# Designing a minibinder against a Desulfosporosinus recombinase

The target was a resolvase/invertase-type recombinase catalytic domain-containing protein from unclassified Desulfosporosinus.

Target sequence, possibly a single domain: MKNRIKQQGNRVWIYCRVAHPDDMALKFQQEQMAEYARKQGWEVVGITAEQGSGLDFNRKGLKEVMEVVKAGRVDIVLAKSVCRIGRDMCRIMACVDEMDEYGVKLMTADNGELNFKPLRAVIYCRVGPEEQLRL

Starting binder: HSKESLDIFIFASDEELKEMIEEFIEEIKHKSPEEIIELLKQFVKEELQKEGYNAMLIVDEDD

A model of the two together, with the target as the first chain:
């Protein structure tokens, strides 16, 4: 009790994703996010790292994150960028809305807090081979 | 060298803002994806934000 007066509202769950098998890229992403959280003074309480398509919103890792969110065990979900969550902007927005229902912020190192409510516009650019433009 | 393409999706709170963004994209759509992205970054930072439009550019290069 005596030696610490710490906020407990900065509990962070880190989420990492790569689309194709690449253990080094996934590990690097985890290390980057852990360092980012440390610089913010956040307490990392867990990490989910997975390989899976950004178009598949039924990914096991993403489901794990949402269960952690619903359990009230975290205050922040941290990812490197928006596209780590997925590659479908409408579904990303729905995911953020769901986290918000449980009082959880989605933070990204590249884009800051994902809060679409105050924005007048979002421009979403998706780069890829021409064959992958079919949704 | 694989051929690259760029899809641009606009989510705007009103039609006038959407049309302003669409007109800018139309002016630059002939350029390479890399050039278009850089111009959009500058447009959001310099034109939209200076006019009081709170906006975000998201570039998704994932696989």
């Amino acid at each position: 009790m005596k030696n610490r007066i710490k906020q407990q509202g900065n509990r962070v769950w880190i989420y990492c994703r790569v689309a194709h098998p690449d253990d080094m890229a996934l590990k690097f992403q985890q290390e980057q996010m852990a360092e980012y959280a440390r610089k913010q003074g956040w307490e990392v309480v867990g990490i989910t790292a997975e390989q899976g398509s950004g178009l598949d919103f039924n990914r096991k890792g993403l489901k794990e994150v949402m269960e952690v969110v619903k359990a009230g065990r975290v205050d922040i979900v941290l990812a490197k960028s928006v596209c780590r969550i997925g590659r479908d902007m409408c579904r990303i927005m729905a995911c953020v809305d769901e986290m918000d229902e449980y009082g959880v912020k989605l933070m990204t190192a590249d884009n800051g807090e994902l809060n679409f409510k105050p924005l007048r516009a979002v421009i979403y650019c998706r780069v890829g081979p021409e064959e992958q433009l079919r949704l | 060298h694989s051929k690259e393409s760029l899809d641009i999706f606009i989510f705007a709170s009103d039609e006038e803002l959407k049309e302003m963004i669409e007109e800018f994209i139309e002016e630059i759509k002939h350029k390479s994806p890399e050039e278009i992205i850089e111009l959009l970054k500058q447009f959001v930072k310099e034109e939209l934000q200076k006019e009081g439009y709170n906006a975000m550019l998201i570039v998704d290069e994932d696989d």

All structures and binding effects here were computed rather than measured, and may be mistaken.

## Design 1

The starting binder was the template for I21L, N54M, A55E and D62Q. I21, N54 and A55 had touched target I123, L119 and A121, respectively, while D62 had formed salt bridges with target R17 and R84.

Predicted affinity decreased sharply, and no reliable bound arrangement emerged. Placing a charge against the target's nonpolar A121 while removing one near its arginines may have been costly.

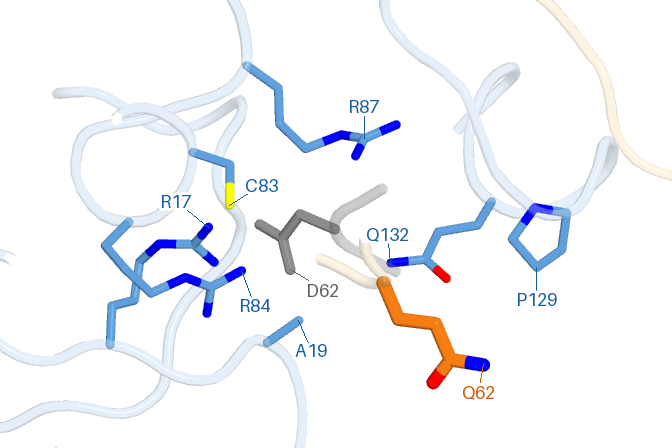
D62Q near target R17, R84 and R87, with the old side chain gray, the new one orange and target residues blue. Here and below, any dashes link polar atoms that lie close in one sampled model; only those that persist from model to model count as bonds in the text.

## Design 2

S5I, L6I, N54K and A55I were made in the same template. On the binder's first strand, S5 had contacted target G128 and E130, and L6 target C125. N54 and A55, leading into the second strand, had lain along target L119 to A121.

The predicted effect was positive, and this became the template. I5 kept the backbone hydrogen bond to target G128 and added L133 and R134, while I6 reached target V127. K54 and I55 kept their predecessors' partners. Isoleucine suits strands and offers nonpolar surface, which plausibly helped, though no substitution was isolated.

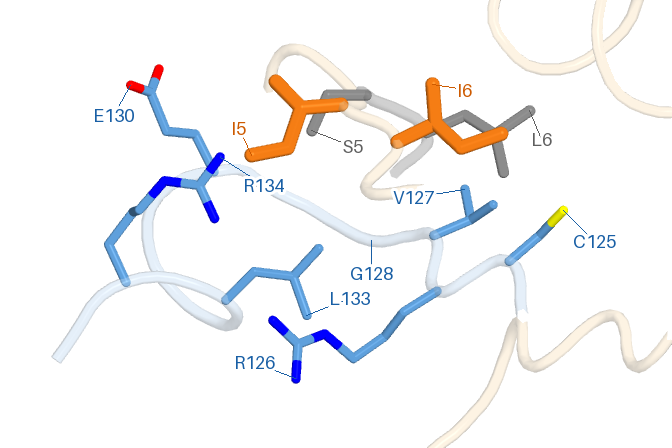
S5I and L6I beside target C125, V127, E130, L133 and R134.

## Design 3

Next came E4D, I6V, I58M and D60E. E4 had touched target G128, and I6 target C125 and V127. On the second strand, I58 had rested against target V82, M89 and Y124, while D60 had bonded to target R87, Y124, C125 and V127.

The modelled interaction got much weaker. D4 and M58 kept the same partners, but V6 lost target C125. E60 gained a salt bridge to target R126 while losing C83 and the backbone bond to V127, suggesting that the longer acid disturbed strand pairing.

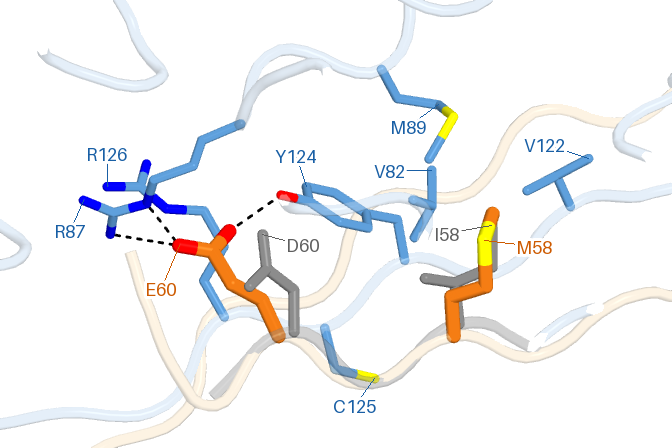
D60E and I58M among target V82, R87, M89, Y124 and R126.

## Design 4

E27K and V44F altered the binder's two helices. E27 had made no lasting target contact, and V44 had only grazed target I123.

Predicted affinity increased, so both were carried forward. Neither new side chain held a target contact, although binder A12 now met target A121. Better packing within the binder is one possibility, but the contacts did not clearly explain the gain.

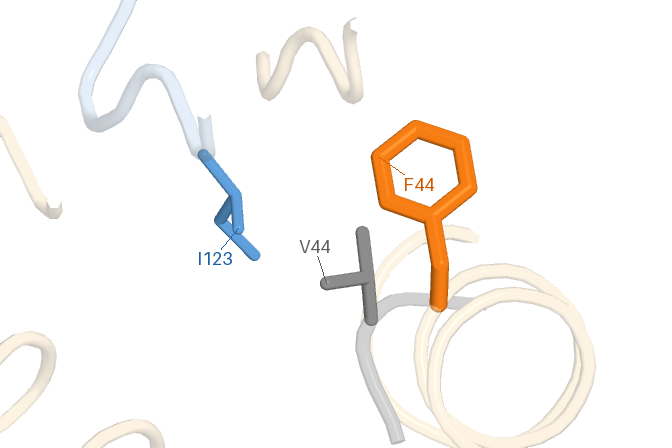
V44F near target I123.

## Design 5

This design paired L17F with E34K. L17, in the first helix, had leaned on target R120 and A121. E34, in the second, had no regular target partner.

The pair was expected to hurt considerably. F17 retained both contacts and K34 gained none. Elsewhere, binder D60 and D63 lost backbone hydrogen bonds to target R87 and R17, but other bonds formed, leaving the cause unclear.

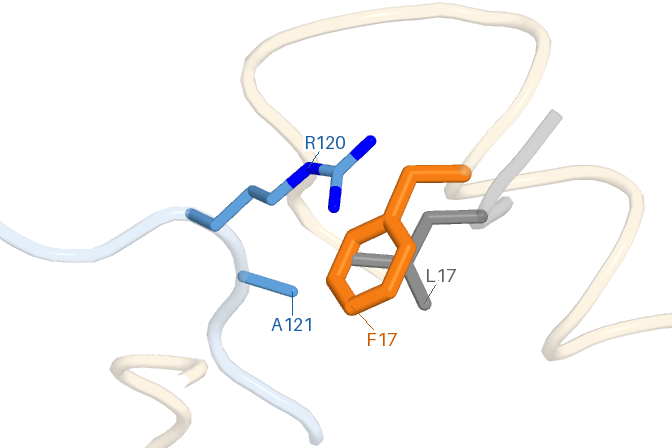
L17F beside target R120 and A121.

## Design 6

I8F, D14E, L17I and I58Y were tried together. I8 had touched target C125, D14 and L17 had both engaged target R120, and I58 had sat against target V82, M89 and Y124.

The predicted effect was strongly negative, and the binder could not be placed reliably. Aromatic rings at 8 and 58 may have been too bulky to let the strands pair with the target.

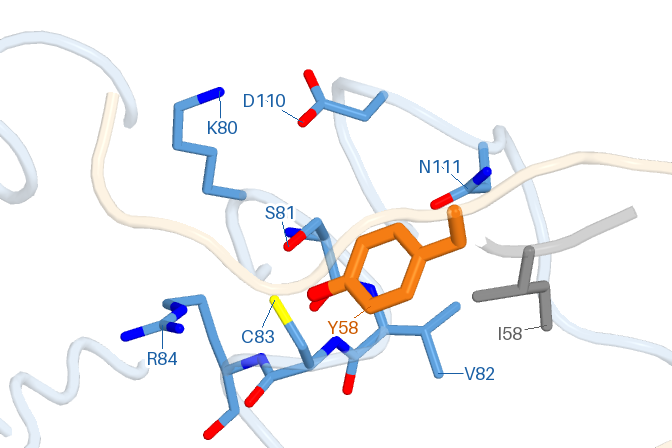
I58Y laid onto the template's pose, near target S81, V82, C83 and N111.

## Design 7

The substitutions were L17F, K18R, F24H and K54P. Of the three first-helix residues, only L17 had steadily touched the target, at R120 and A121. K54, in a loop, had contacted target L119 and the backbone of R120.

The modelled interaction got stronger, making this the new template. P54 preserved those contacts and also nestled against target R120, which binder Y53 released. F17 kept the same partners, and R18 and H24 stayed off the interface. Proline may have stiffened the entry to the second strand. Since L17F also appeared in design 5, that loss probably depended on E34K or the combination.

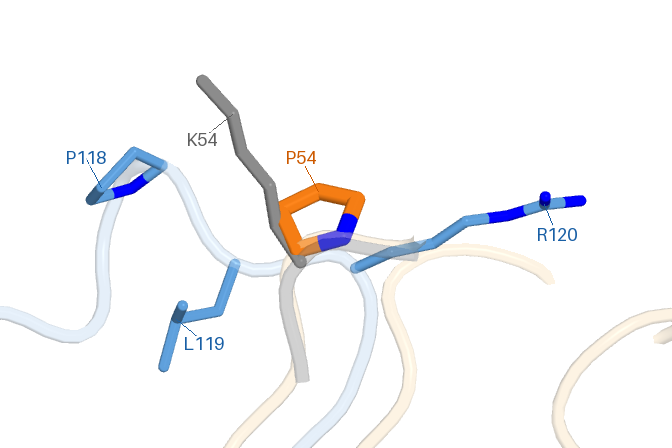
K54P alongside target P118, L119 and R120.

## Design 8

I5V, D7E, D14S and D63Q followed. I5 had touched target E130, L133 and R134. All three aspartates had formed salt bridges to target arginines: D7 to R126 and R134, D14 to R120, and D63 to R17.

Predicted affinity fell steeply. Of those bridges, only the one to target R126 survived. V5 lost target L133 and R134, and Q63 touched only target Q132. Poorer charge pairing was a likely contributor.

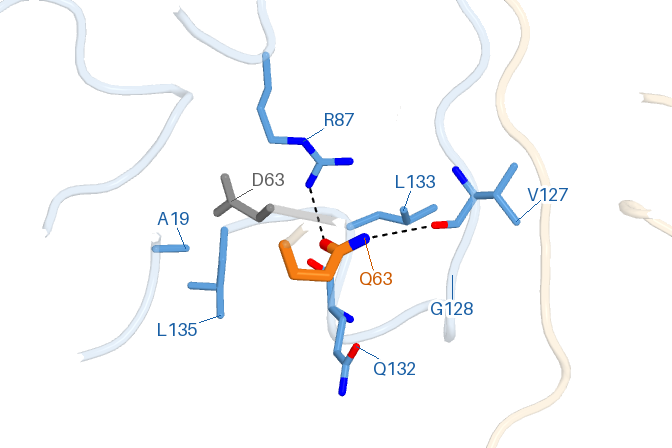
D63Q near target A19, R87 and Q132.

## Design 9

I6K and A12K put two lysines on the first strand. I6 had contacted target V127, while A12 had merely brushed target R120 and A121.

This was predicted to be very harmful, even though K6 formed a salt bridge with target E131 and K12 reached target M93, F116 and L119. The backbone bond to target G128 moved from binder I5 to E4, and binder K3 lost its bond to target E130. The strand's alignment seemed to have slipped, perhaps outweighing the added contacts.

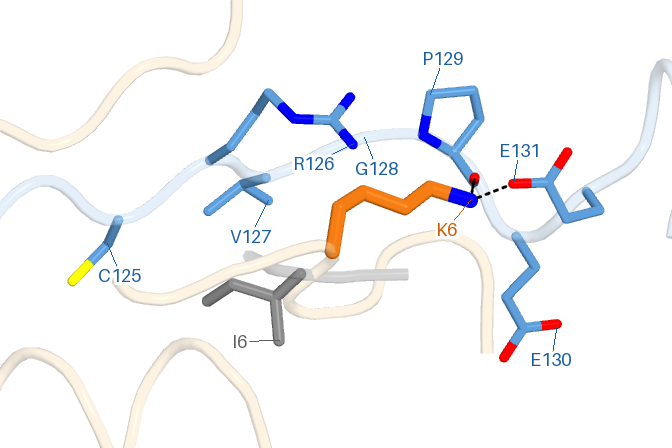
I6K with target R126, V127, G128 and E131.

## Design 10

Here P54K was combined with D63Q. P54 had lain against target L119 and R120. The terminal D63 had engaged target R17, A19, G54, R84, R87 and Q132.

Predicted affinity decreased. K54 kept its backbone bond to target R120 but lost the packing there, and Q63 made only backbone bonds, to target A19 and R84. Either change could have been responsible, and a new salt bridge from binder D62 to target R17 apparently did not compensate.

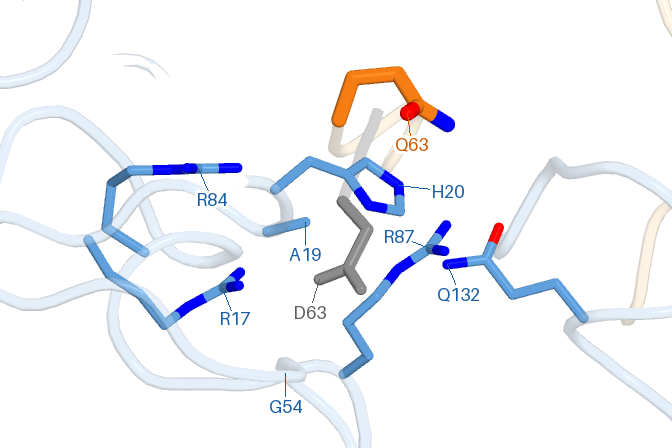
D63Q among target R17, A19, R84 and R87.

## Design 11

This design carried I8L, F9Y, F11A and F17M. I8 had touched target C125, F9 target Y124 and R126, and F17 target R120 and A121. F11 had covered M89, C90 and M93 on a target helix.

The modelled interaction weakened greatly. A11 reached only M93 of that patch, and Y9 shifted from target R126 toward M89 and C90. L8 and M17 kept the same partners, while binder D7 lost its bridge to target R126. Removing a large ring from a hydrophobic surface probably contributed.

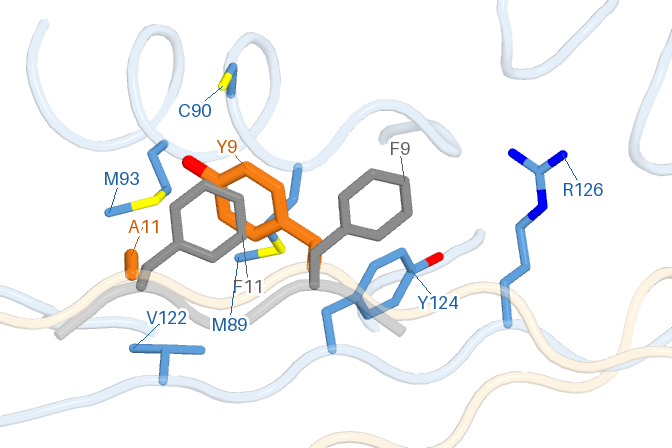
F9Y and F11A beside target M89, C90, M93 and Y124.

## Design 12

D7E lengthened the acid that had bridged target R126 and R134, and D63N neutralized the side chain that had paired with target R17.

The predicted effect was large and negative. E7 held target R126 but not R134, and N63 made only glancing contacts. Side-chain length may therefore have mattered at 7, and charge at 63.

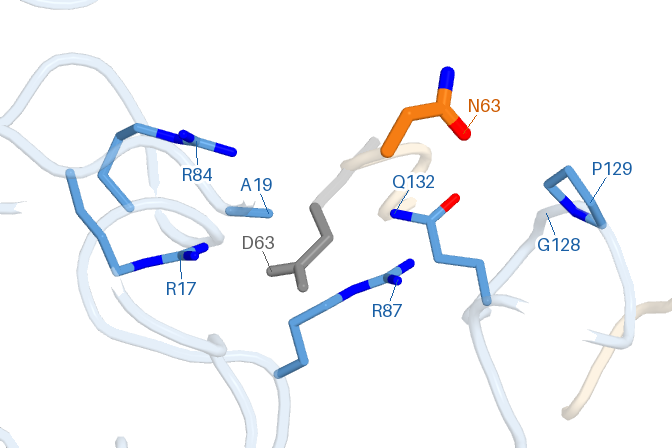
D63N near target R17, A19, P129 and Q132.

## Design 13

The template received F17Y, L40F, D60S and D63T. F17 had contacted target R120 and A121, and L40 had skimmed target C125. The contacts of D60 and D63 had included salt bridges to target R87 and R17, respectively.

These were expected to hurt badly, and no dependable complex was obtained. Removing two acids facing an arginine-rich surface was a plausible cause, although the helix substitutions could also have interfered.

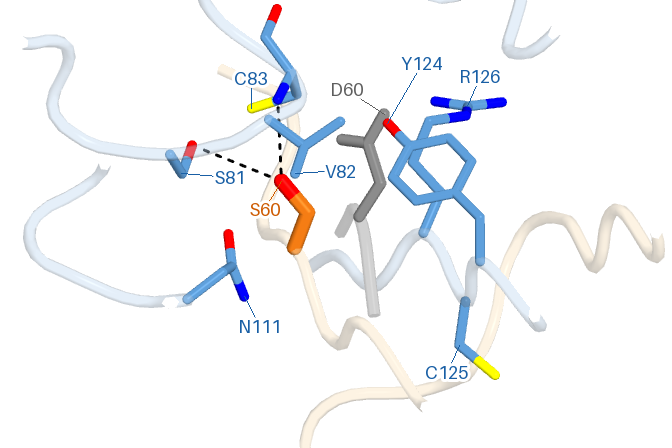
D60S with target C83, Y124, C125 and R126.

## Design 14

K3E, I5L, D14K and L57I were introduced together. K3 had bonded to the backbone of target E130, and I5 had touched target E130, L133 and R134. D14 had paired with target R120, and L57 had met target I123.

A large decrease in predicted affinity resulted. E3 lost the backbone bond, L5 lost target L133 and R134, and K14 had no stable partner, while I57 still met target I123. Repulsion between K14 and target R120 may have compounded a looser N-terminus.

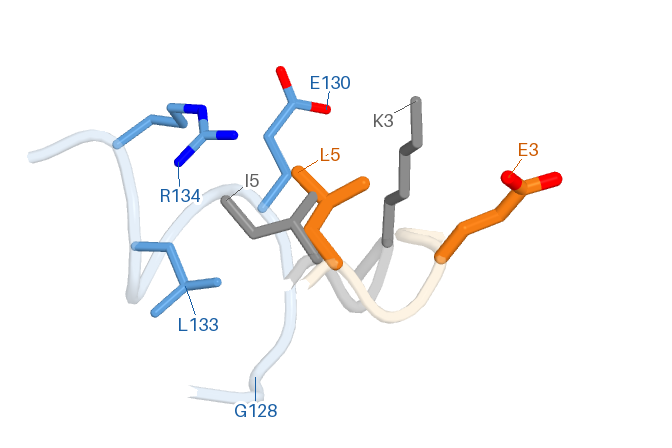
I5L and K3E near target G128, E130, L133 and R134.

## Design 15

This set comprised S2Y, D7Q, I8L and D62I. S2 had hydrogen-bonded to target E131, D7 had bridged target R126 and R134, I8 had touched target C125, and D62's backbone had bonded to target R84.

The combination was predicted to be highly harmful. Y2 moved to target P129, Q7 made hydrogen bonds but no salt bridges, L8 stayed on target C125, and I62 met target R87, V127 and L133. The added nonpolar contact seemingly could not replace the lost polar interactions.

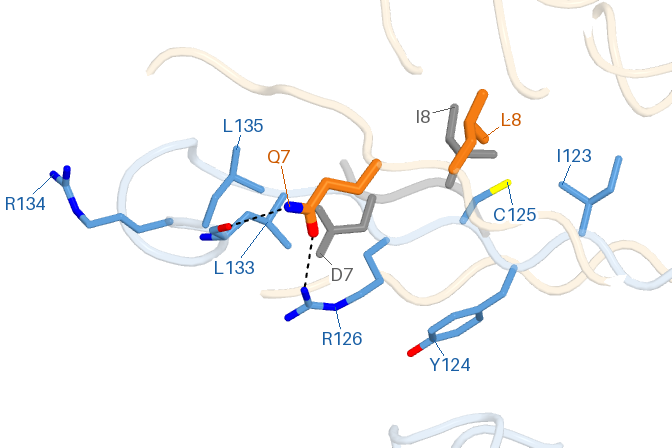
D7Q and I8L beside target C125, R126, L133 and R134.

## Design 16

I5V, D7E, F9Y and E61Y were combined. The target partners of I5 and D7 had included R134, and those of D7 and F9 had included R126. E61 had only lightly touched target R87 and V127.

The modelled interaction became far weaker. Y61 settled against target V127, but V5 lost target R134, E7 formed neither salt bridge, and Y9 lost target R126. As in the other D7E designs, a poorer grip on the arginines was a likely factor.

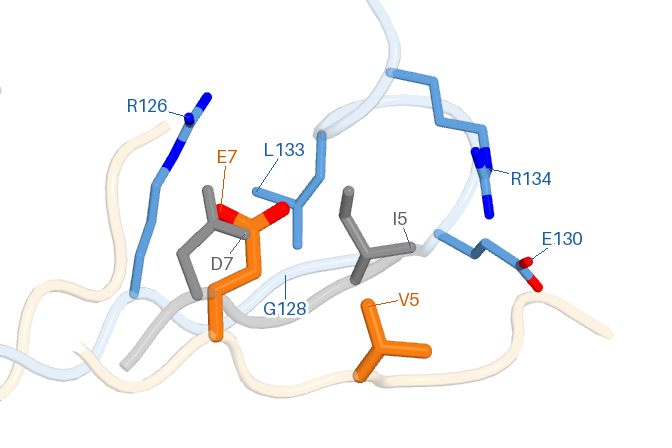
I5V and D7E with target R126, E130, L133 and R134.

## What the predictions favored

Design 7 was best overall, with far higher predicted affinity than the start. It carried S5I, L6I, L17F, K18R, F24H, E27K, V44F, N54P and A55I.

Final binder: HSKEIIDIFIFASDEEFREMIEEHIEKIKHKSPEEIIELLKQFFKEELQKEGYPIMLIVDEDD

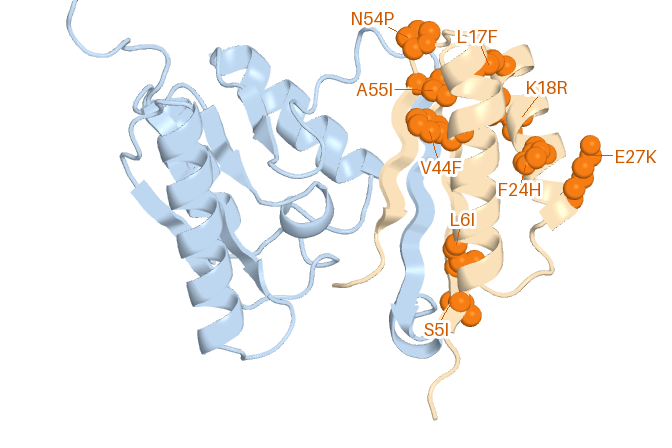
The final complex, with the target pale blue, the binder pale orange and side chains that differ from the start as orange spheres.

The predictions favored two binder strands pairing with the target's backbone from R120 to G128, supported by nonpolar side chains. Binder I5 reached target L133 and R134, F9 lay on target Y124 and R126, F11 covered target M89, C90 and M93, and I58 met target V82 and M89. Isoleucine at binder positions 6 and 55 and proline at 54 also accompanied gains.

Around this core, the models preferred aspartates facing the target's arginines: binder D7 for R126 and R134, D14 for R120, D60 for R87, and D63 for R17.

They disfavored designs that lengthened, neutralized or reversed those acids, replaced I5 with valine or leucine, shrank F11, put charges at 6, 12 or 55, or placed rings at 8 and 58. Because substitutions always came in groups, each of these preferences remains an inference.